Designing a minibinder against bis(5'-nucleosyl)-tetraphosphatase

The target is bis(5'-nucleosyl)-tetraphosphatase [asymmetrical] from Bacillota.

Target sequence: MKKEKSCGAIIFQWKKDELQFLVLKMQLGHFSFPKGHVEKDETEKETALREIKEETNLEVFIDTNFRKVITYSPFIGILKDVVFFVALYEKGEIIVQKEEVSEAFWLNEKETLNVLTHESDKECFKEALLYIKQHYQKGVNYHVFSN

Starting binder sequence: VSMEELRRLQDEFVEEMEALLDRREASGDPEERRRLMREMNELLFAFNEELAERLGRPEVYDPEPFDDEEDLKDLLDFIRSGDFEDHLRELIEQ

The two are predicted to dock like this:
């Protein structure tokens, strides 16, 4: 059994008093959150930051107090863990990594649930949404010391 | 199913996948590179389905495309490894 690990984040922001989430449409057609494989000697947070920057060009504050692990088998003999954090958008214009990502969208709560391809991503998102609503309020600056 | 049958399927799969990887690495055309990545994933899923069918589908899996060429190369290394063969033997012996 080969074990694989990826890390990423559910990136959020307030825009016009509405929570919005960054969702990727991958070149192969599925919708998911930014994530990618852990590289040698990276922490989970370092992996998530690197993948977010590579795939979207965004700078974010990662809140590691929300940490959800999704486990599934993408191929016979492989077991994959995906660690998701939540991340507050800080700055940057979306520029996708065209090799892997077709488009990126800021979607509201309902739109996010509707477009996500995998049920486990939807369940993770529901938990993240509860956490975000409990710990973050619009108009409050939460990123004093980023990264 | 026998290990000999599975190894034959594996050898055919690896040969085809390596040819696709070589073509993609030689291509500078973004559309061709995306098409080849899609082709590689289709071949991969077909191989996984064939293995599951011959093994009686002993495991539940949730397929997701491999978007990164490096991940596909790592998968090929795994498929050629003794660890993958050991796993297939365990599944046959269930």
């Amino acid at each position: 059994m080969k074990k694989e690990k990826s890390c990423g984040a559910i990136i959020f922001q307030w825009k016009k008093d509405e929570l919005q989430f960054l969702v990727l449409k991958m070149q192969l057609g599925h919708f998911s959150f930014p994530k990618g494989h852990v590289e040698k000697d990276e922490t989970e947070k370092e992996t998530a930051l690197r993948e977010i920057k590579e795939e979207t060009n965004l700078e974010v504050f990662i809140d590691t107090n929300f940490r959800k692990v999704i486990t599934y088998s993408p191929f016979i003999g492989i077991l994959k863990d995906v660690v998701f954090f939540v991340a507050l958008y800080e700055k940057g214009e979306i520029i996708v990594q065209k090799e892997e990502v077709s488009e990126a969208f800021w979607l509201n709560e309902k739109e996010t649930l509707n477009v996500l391809t995998h049920e486990s991503d939807k369940e993770c998102f529901k938990e993240a949404l509860l956490y975000i609503k409990q710990h973050y309020q619009k108009g409050v600056n939460y990123h004093v010391f980023s990264n | 199913v026998s290990m000999e049958e599975l190894r034959r399927l594996q050898d055919e799969f690896v040969e085809e996948m390596e040819a696709l990887l070589d073509r993609r690495e030689a291509s500078g055309d973004p559309e061709e590179r995306r098409r080849l990545m899609r082709e590689m994933n289709e071949l991969l899923f077909a191989f996984n389905e064939e293995l599951a069918e011959r093994l009686g589908r002993p495991e539940v899996y949730d397929p997701e495309p491999f978007d990164d060429e490096e991940d596909l190369k790592d998968l090929l290394d795994f498929i050629r490894s003794g660890d993958f063969e050991d796993h297939l033997r365990e599944l046959i012996e269930q």

All structures and binding effects described here are predicted by computation, not measured in a laboratory.

1. Would the binder bind better or worse after Phe66Tyr? In the starting design, our first reference, this loop residue only grazes target Leu28. Result: Better, by prediction, and the mutant becomes the reference. Tyr66 forms a hydrogen bond with target Glu4. The added hydroxyl probably gives the ring a polar anchor, outweighing losses elsewhere that include hydrogen bonds to target Tyr72 and Ser73.

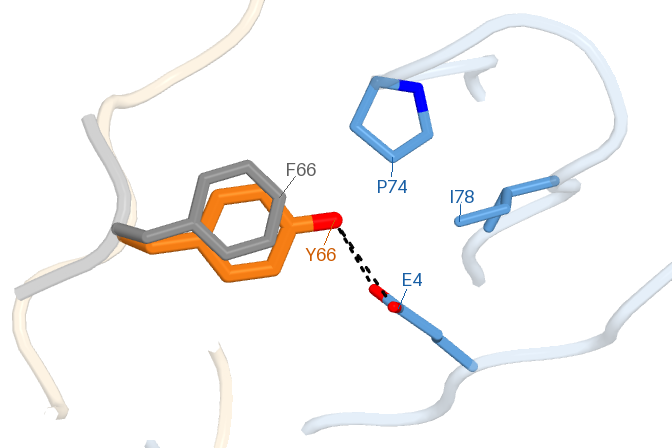
Phe66Tyr, with the old side chain gray, the new one orange, and target Glu4, Pro74 and Ile78 blue. These views use one predicted model apiece and draw its polar contacts as dashes; a bond that most other predictions lack is treated as absent in the text.

2. Does Asp71Val favor or disfavor binding? Binder Asp71, in helix 3, rests against target His37. Result: It is predicted to disfavor binding, so the reference stays. Val71 still meets that histidine, but binder Asp67 loses its contacts with target Met26 and His30 and sits near the like charge of target Glu100. Valine may suit this polar patch poorly and unsettle the adjoining loop.

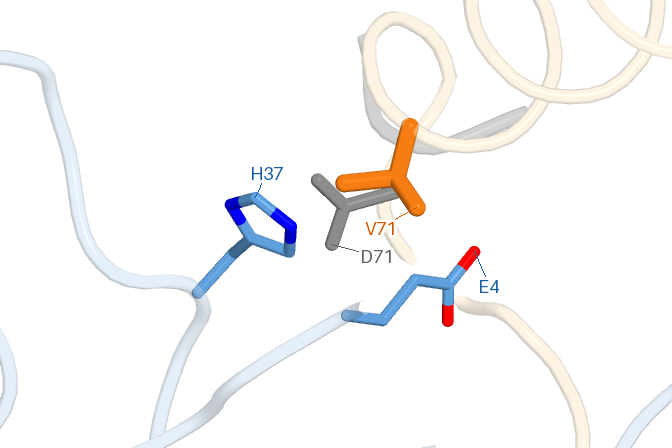
Asp71Val beside target Glu4 and His37.

3. Does Arg33Tyr affect binding? Binder Arg33, in helix 2, forms a salt bridge with target Glu99. Result: It seems to: predicted binding weakens, and the mutation is dropped. Tyr33 hardly reaches the glutamate, binder Arg24 loses its own bridge to it, and binder Met37 leaves target Leu28. The lost charge pairing may contribute, but the ring could also be disturbing nearby packing.

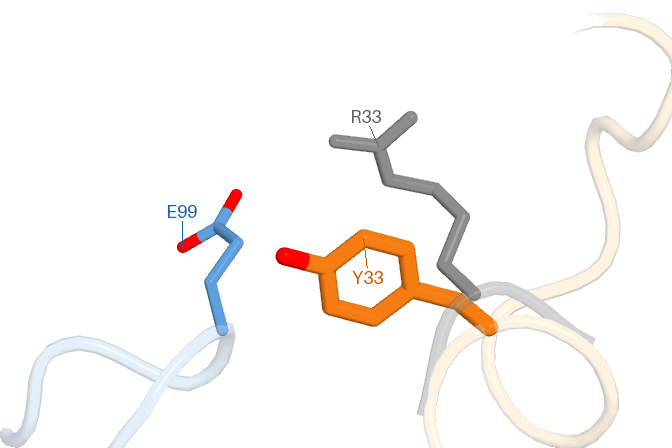
Arg33Tyr beside target Glu99.

4. Is Asn41Tyr + Asp62Asn + Pro65Ser a better binder than the reference? Binder Asn41 brushes target Leu28, Asp62 hydrogen-bonds to target His118, and Pro65 lies against target Leu28 and His30. Result: No, it is predicted to be far poorer and is set aside. Tyr41 gains packing against target Leu28 and Asn62 keeps the histidine bond, but Ser65 lies by target Lys80 instead, and binder Glu64 loses its salt bridge to target Lys35. Removing the rigid proline may let the loop rearrange, though no single mutation can be blamed.

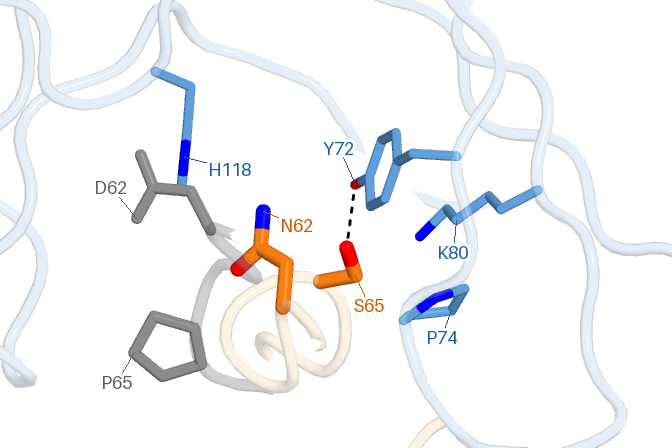
Asp62Asn and Pro65Ser with target Tyr72, Pro74, Lys80 and His118, the old binder overlaid on the new pose.

5. Would binding be better or worse after Arg38Lys + Phe47Leu + Tyr66Leu + Asp68Gly? Binder Arg38 skims target Gln27 and Leu28, Phe47 presses on target Phe75, Tyr66 bonds to target Glu4, and Asp68 lies near target Glu100. Result: Far worse, according to the prediction, and none is kept. Leu47 retains its packing, while the other new residues make only glancing contact. Losing the tyrosine hydroxyl that helped in mutant 1 is a plausible part of the cost.

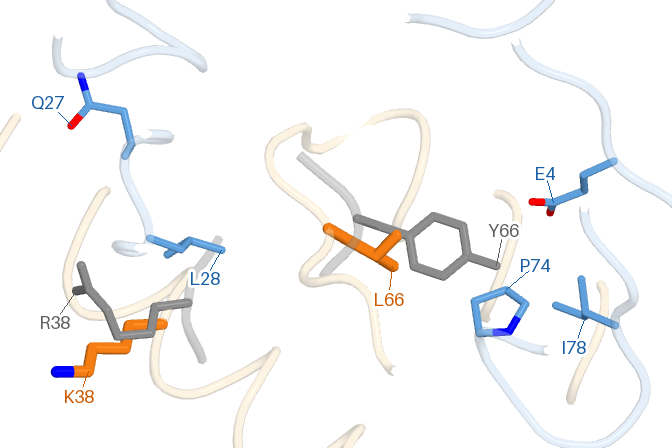
Tyr66Leu and Arg38Lys with target Glu4, Gln27, Leu28, Pro74 and Ile78.

6. Does Phe47Ile + Leu55Glu + Asp62Ala + Phe84Leu favor or disfavor binding? Both binder phenylalanines contact target Phe75, Leu55 grazes target Ile76, and Asp62 bonds to target His118. Result: Neither, as modelled, and the reference stands. Ile47 keeps its packing, Leu84 makes only light contact, and Glu55 has no lasting partner. Ala62 trades the histidine for target Tyr72 and a backbone hydrogen bond with target Ser73. New contacts elsewhere with target Pro74 and Ile76 may offset the losses.

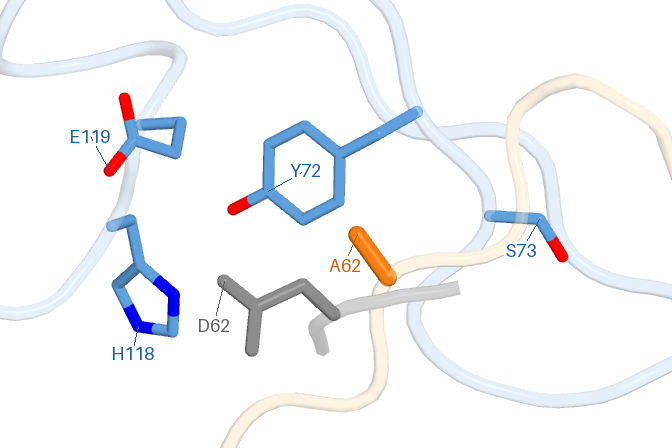
Asp62Ala among target Tyr72, Ser73, His118 and Glu119.

7. Does Leu44Asn + Glu64Gly + Phe78Asn affect binding? Binder Leu44 touches target Phe75, Glu64 pairs with target Lys35, and Phe78 covers target Lys2, Gly77 and Ile78. Result: It seems to: predicted binding weakens greatly, and the mutant is discarded. The binder shifts on the target and the salt bridge disappears. Asn78 meets target Phe75, while Asn44 and Gly64 scarcely touch the target. Losing two hydrophobic side chains and a charge pair together probably removes too much support.

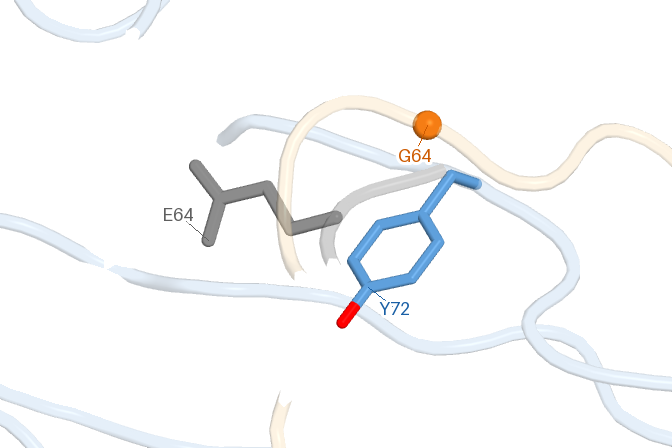
Glu64Gly near target Tyr72, the old binder overlaid on the new pose.

8. Is Asp67Glu a better binder than the reference? Binder Asp67, in the loop, touches target Met26 and Glu100 and hydrogen-bonds to target His30. Result: No, it is computed to be poorer and is not kept. Glu67 retains the packing but bonds to the backbone of target Leu28 instead of the histidine. The longer acid may fit less comfortably, though the contacts do not clearly explain the decline.

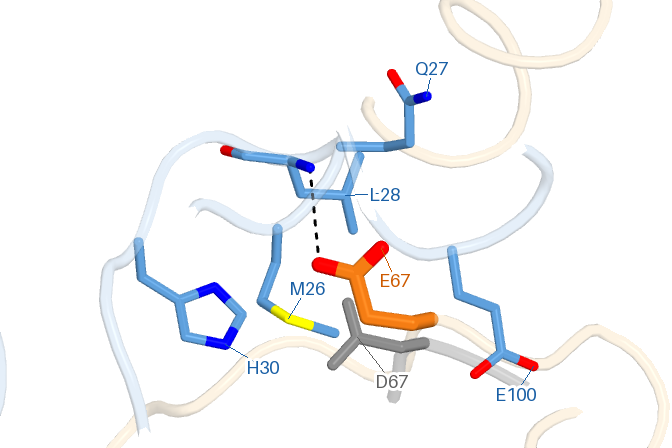
Asp67Glu with target Met26, Gln27, Leu28, His30 and Glu100.

9. Would binding be better or worse after Arg33Asn + Asn48Met + Tyr61His? Binder Arg33 pairs with target Glu99, Asn48 touches target Phe75 and bonds to the backbone of target Ile76, and Tyr61 brushes target Ser73. Result: Neither, it is expected to be similar, so the reference stays. Met48 keeps only the packing, Asn33 and His61 lack stable contacts, and both salt bridges to target Glu99 vanish. Extra packing by binder Phe78 and Phe84 may compensate, or those bridges may matter less than mutant 3 suggests.

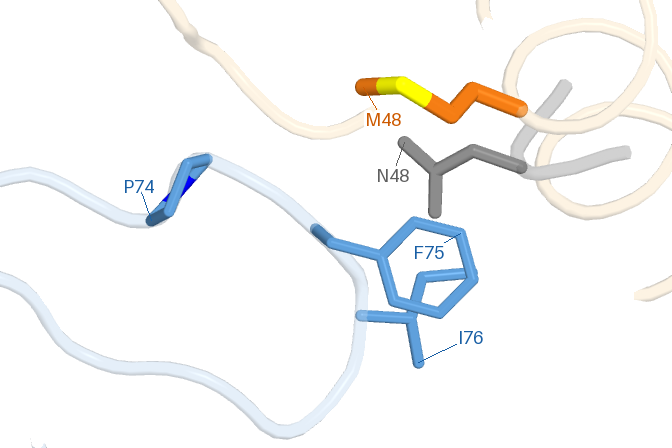
Asn48Met beside target Pro74, Phe75 and Ile76.

10. Does Arg38Lys + Asp68Arg + Ile79Val favor or disfavor binding? Binder Arg38 skims target Gln27 and Leu28, Asp68 sits near the like charge of target Glu100, and Ile79 contacts target Phe75. Result: It is predicted to favor binding, and all three mutations enter the reference. Arg68 forms salt bridges with target Glu51, Glu55 and Glu100, despite nearby target Arg50, while Lys38 and Val79 behave much like their predecessors. Turning repulsion into attraction is the likeliest explanation, although the charge reversal is not tested alone.

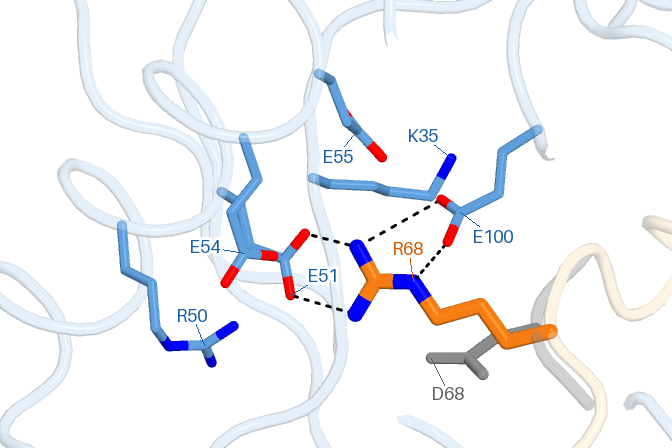
Asp68Arg among target Lys35, Arg50, Glu51, Glu54, Glu55 and Glu100.

11. Does Glu64Pro + Pro65Glu + Arg68Asp affect binding? Binder Glu64 engages target Lys35, Tyr72 and His118, Pro65 rests on target Leu28 and His30, and Arg68 bridges to the target's glutamate cluster. Result: It seems to: modelled binding weakens sharply, and the reference holds. Glu65 bonds to target His30 and His118, but Pro64 merely grazes target Pro74 and Asp68 again faces target Glu100. The new hydrogen bonds probably cannot replace the lost salt bridges.

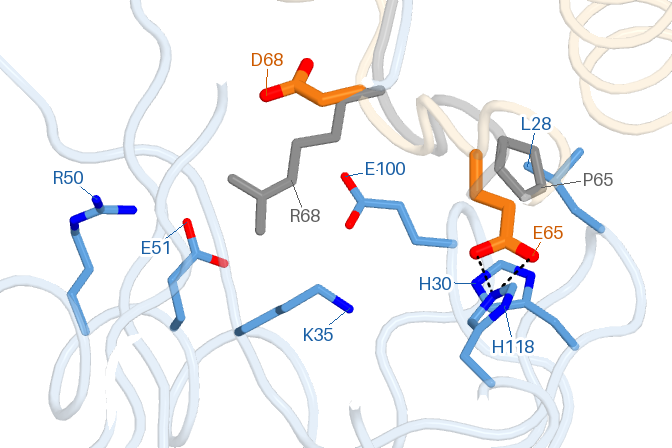
Arg68Asp and Pro65Glu with target Leu28, His30, Lys35, Arg50, Glu51, Glu100 and His118.

12. Is Leu44Tyr + Asn48Met + Tyr66Arg a better binder than the reference? Binder Leu44 and Asn48 touch target Phe75, Asn48 also bonds to the backbone of target Ile76, and Tyr66 bonds to target Glu4. Result: No, they are predicted to be on par, and the reference is unchanged. Tyr44 and Met48 still meet target Phe75, Tyr44 bonds to the backbone of target Pro74, and Arg66 forms a salt bridge with target Glu4. Comparable interactions appear to replace the old ones.

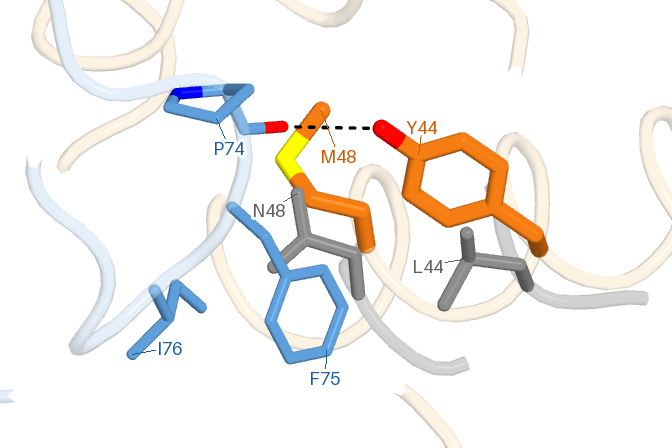
Asn48Met and Leu44Tyr beside target Pro74, Phe75 and Ile76.

13. Would binding be better or worse after Glu64Pro + Asp67Thr + Asp71Glu + Glu85Asn? Binder Glu64 pairs with target Lys35, Asp67 bonds to target His30, Asp71 bonds to target His37, and Glu85 has no regular target partner. Result: Far worse, by prediction, and the set is dropped. Pro64 rests on target Pro74, Glu71 pairs with target Lys80, and neither Thr67 nor Asn85 holds a contact. The bridge to target Lys35 and binder Tyr66's bond to target Glu4 both go, suggesting a displaced loop.

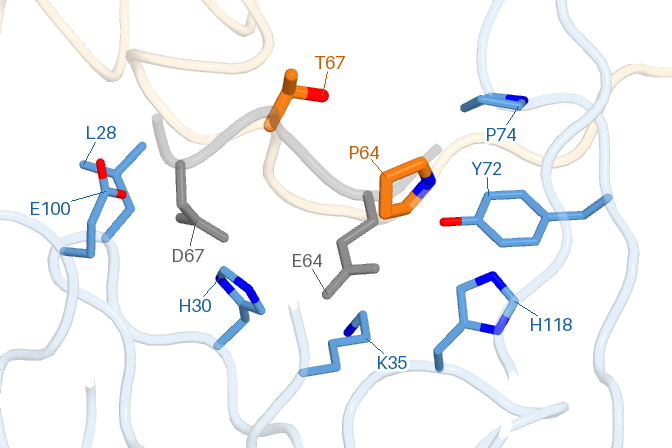
Glu64Pro and Asp67Thr with target Leu28, His30, Lys35, Tyr72, Pro74, Glu100 and His118.

14. Does Tyr61Trp + Asp62Gly + Glu64Ser + Phe78Met favor or disfavor binding? Binder Tyr61 touches target Ser73, Asp62 bonds to target His118, Glu64 engages target Lys35 and Tyr72, and Phe78 covers target Lys2, Phe75, Gly77 and Ile78. Result: It is predicted to disfavor binding, so the reference remains. Trp61 meets target Pro74, Gly62 bonds to the backbone of target Ser73, and Met78 keeps most of the packing. Ser64 touches only target His118, so the missing salt bridge is again a suspect.

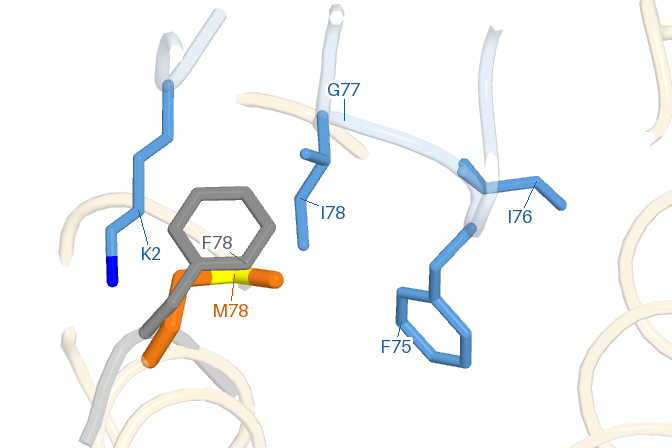
Phe78Met with target Lys2, Phe75, Ile76, Gly77 and Ile78.

15. Does Arg24Tyr + Ala52Asn + Pro63Val + Asp67Thr affect binding? Binder Arg24 pairs with target Glu99, Ala52 grazes target Ile76, Pro63 has no lasting contact, and Asp67 engages target Met26 and His30. Result: It seems to: predicted binding improves, and the mutant becomes the reference. Tyr24 and Thr67 hydrogen-bond to target Glu99 and Glu100 respectively, Asn52 meets target Ile76, and Val63 nestles against target Tyr72 and Pro74. Added packing and less negative charge near the target's glutamates may both help, but their shares cannot be separated.

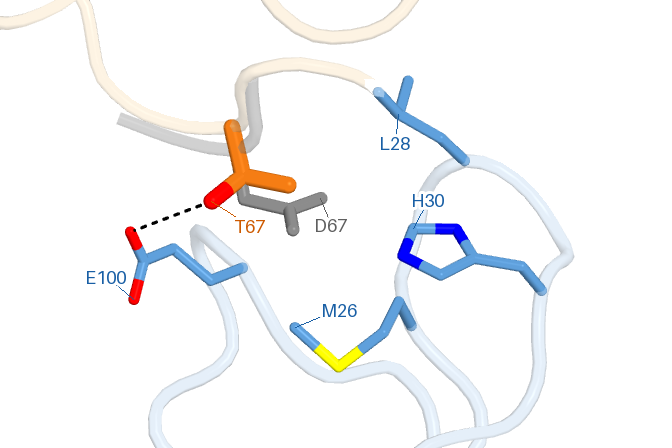
Asp67Thr with target Met26, Leu28, His30 and Glu100.

The best design combines the mutations of mutants 1, 10 and 15. It is predicted to bind far better than the start, with a confidently modelled interface.

Final binder sequence: VSMEELRRLQDEFVEEMEALLDRYEASGDPEERRRLMKEMNELLFAFNEELNERLGRPEVYDVEPYTREEDLKDLLDFVRSGDFEDHLRELIEQ

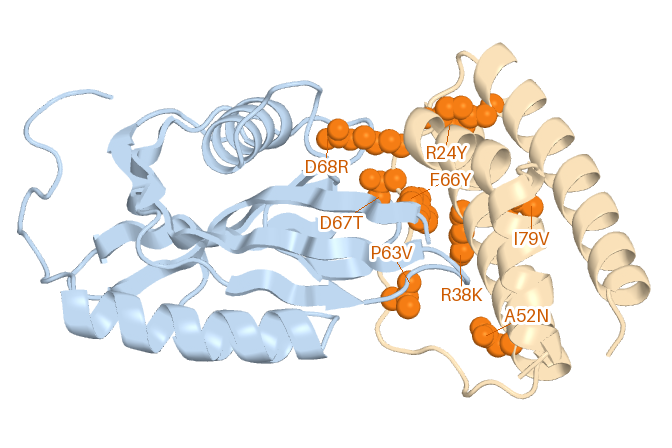
The final complex, with the target pale blue, the binder pale orange, and side chains that differ from the start as orange spheres.

What does this target want from a binder? The predictions favor hydrophobic cover over target Phe75, Ile76 and Ile78, supplied by binder Leu44, Phe47, Leu51, Leu75, Phe78, Val79 and Phe84. Several hydrophobic or aromatic swaps appear tolerable there, whereas the mutant with small polar residues at binder positions 44 and 78 fares badly.

In the binder's loop, they favor an acid at 64 for target Lys35, proline at 65 against target Leu28 and His30, a hydrogen-bond donor at 66 for target Glu4, and arginine at 68 for target Glu51, Glu55 and Glu100. Valine at 63 and a small neutral polar residue at 67 accompany a further gain. Of the improvements, only Phe66Tyr is tested alone.

The predictions argue against valine at binder position 71, tyrosine at 33 and glutamate at 67, each unfavorable by itself. They also discourage an acid at 68 and any of the tried replacements of binder Glu64 or Pro65, though that evidence comes only from combined mutations.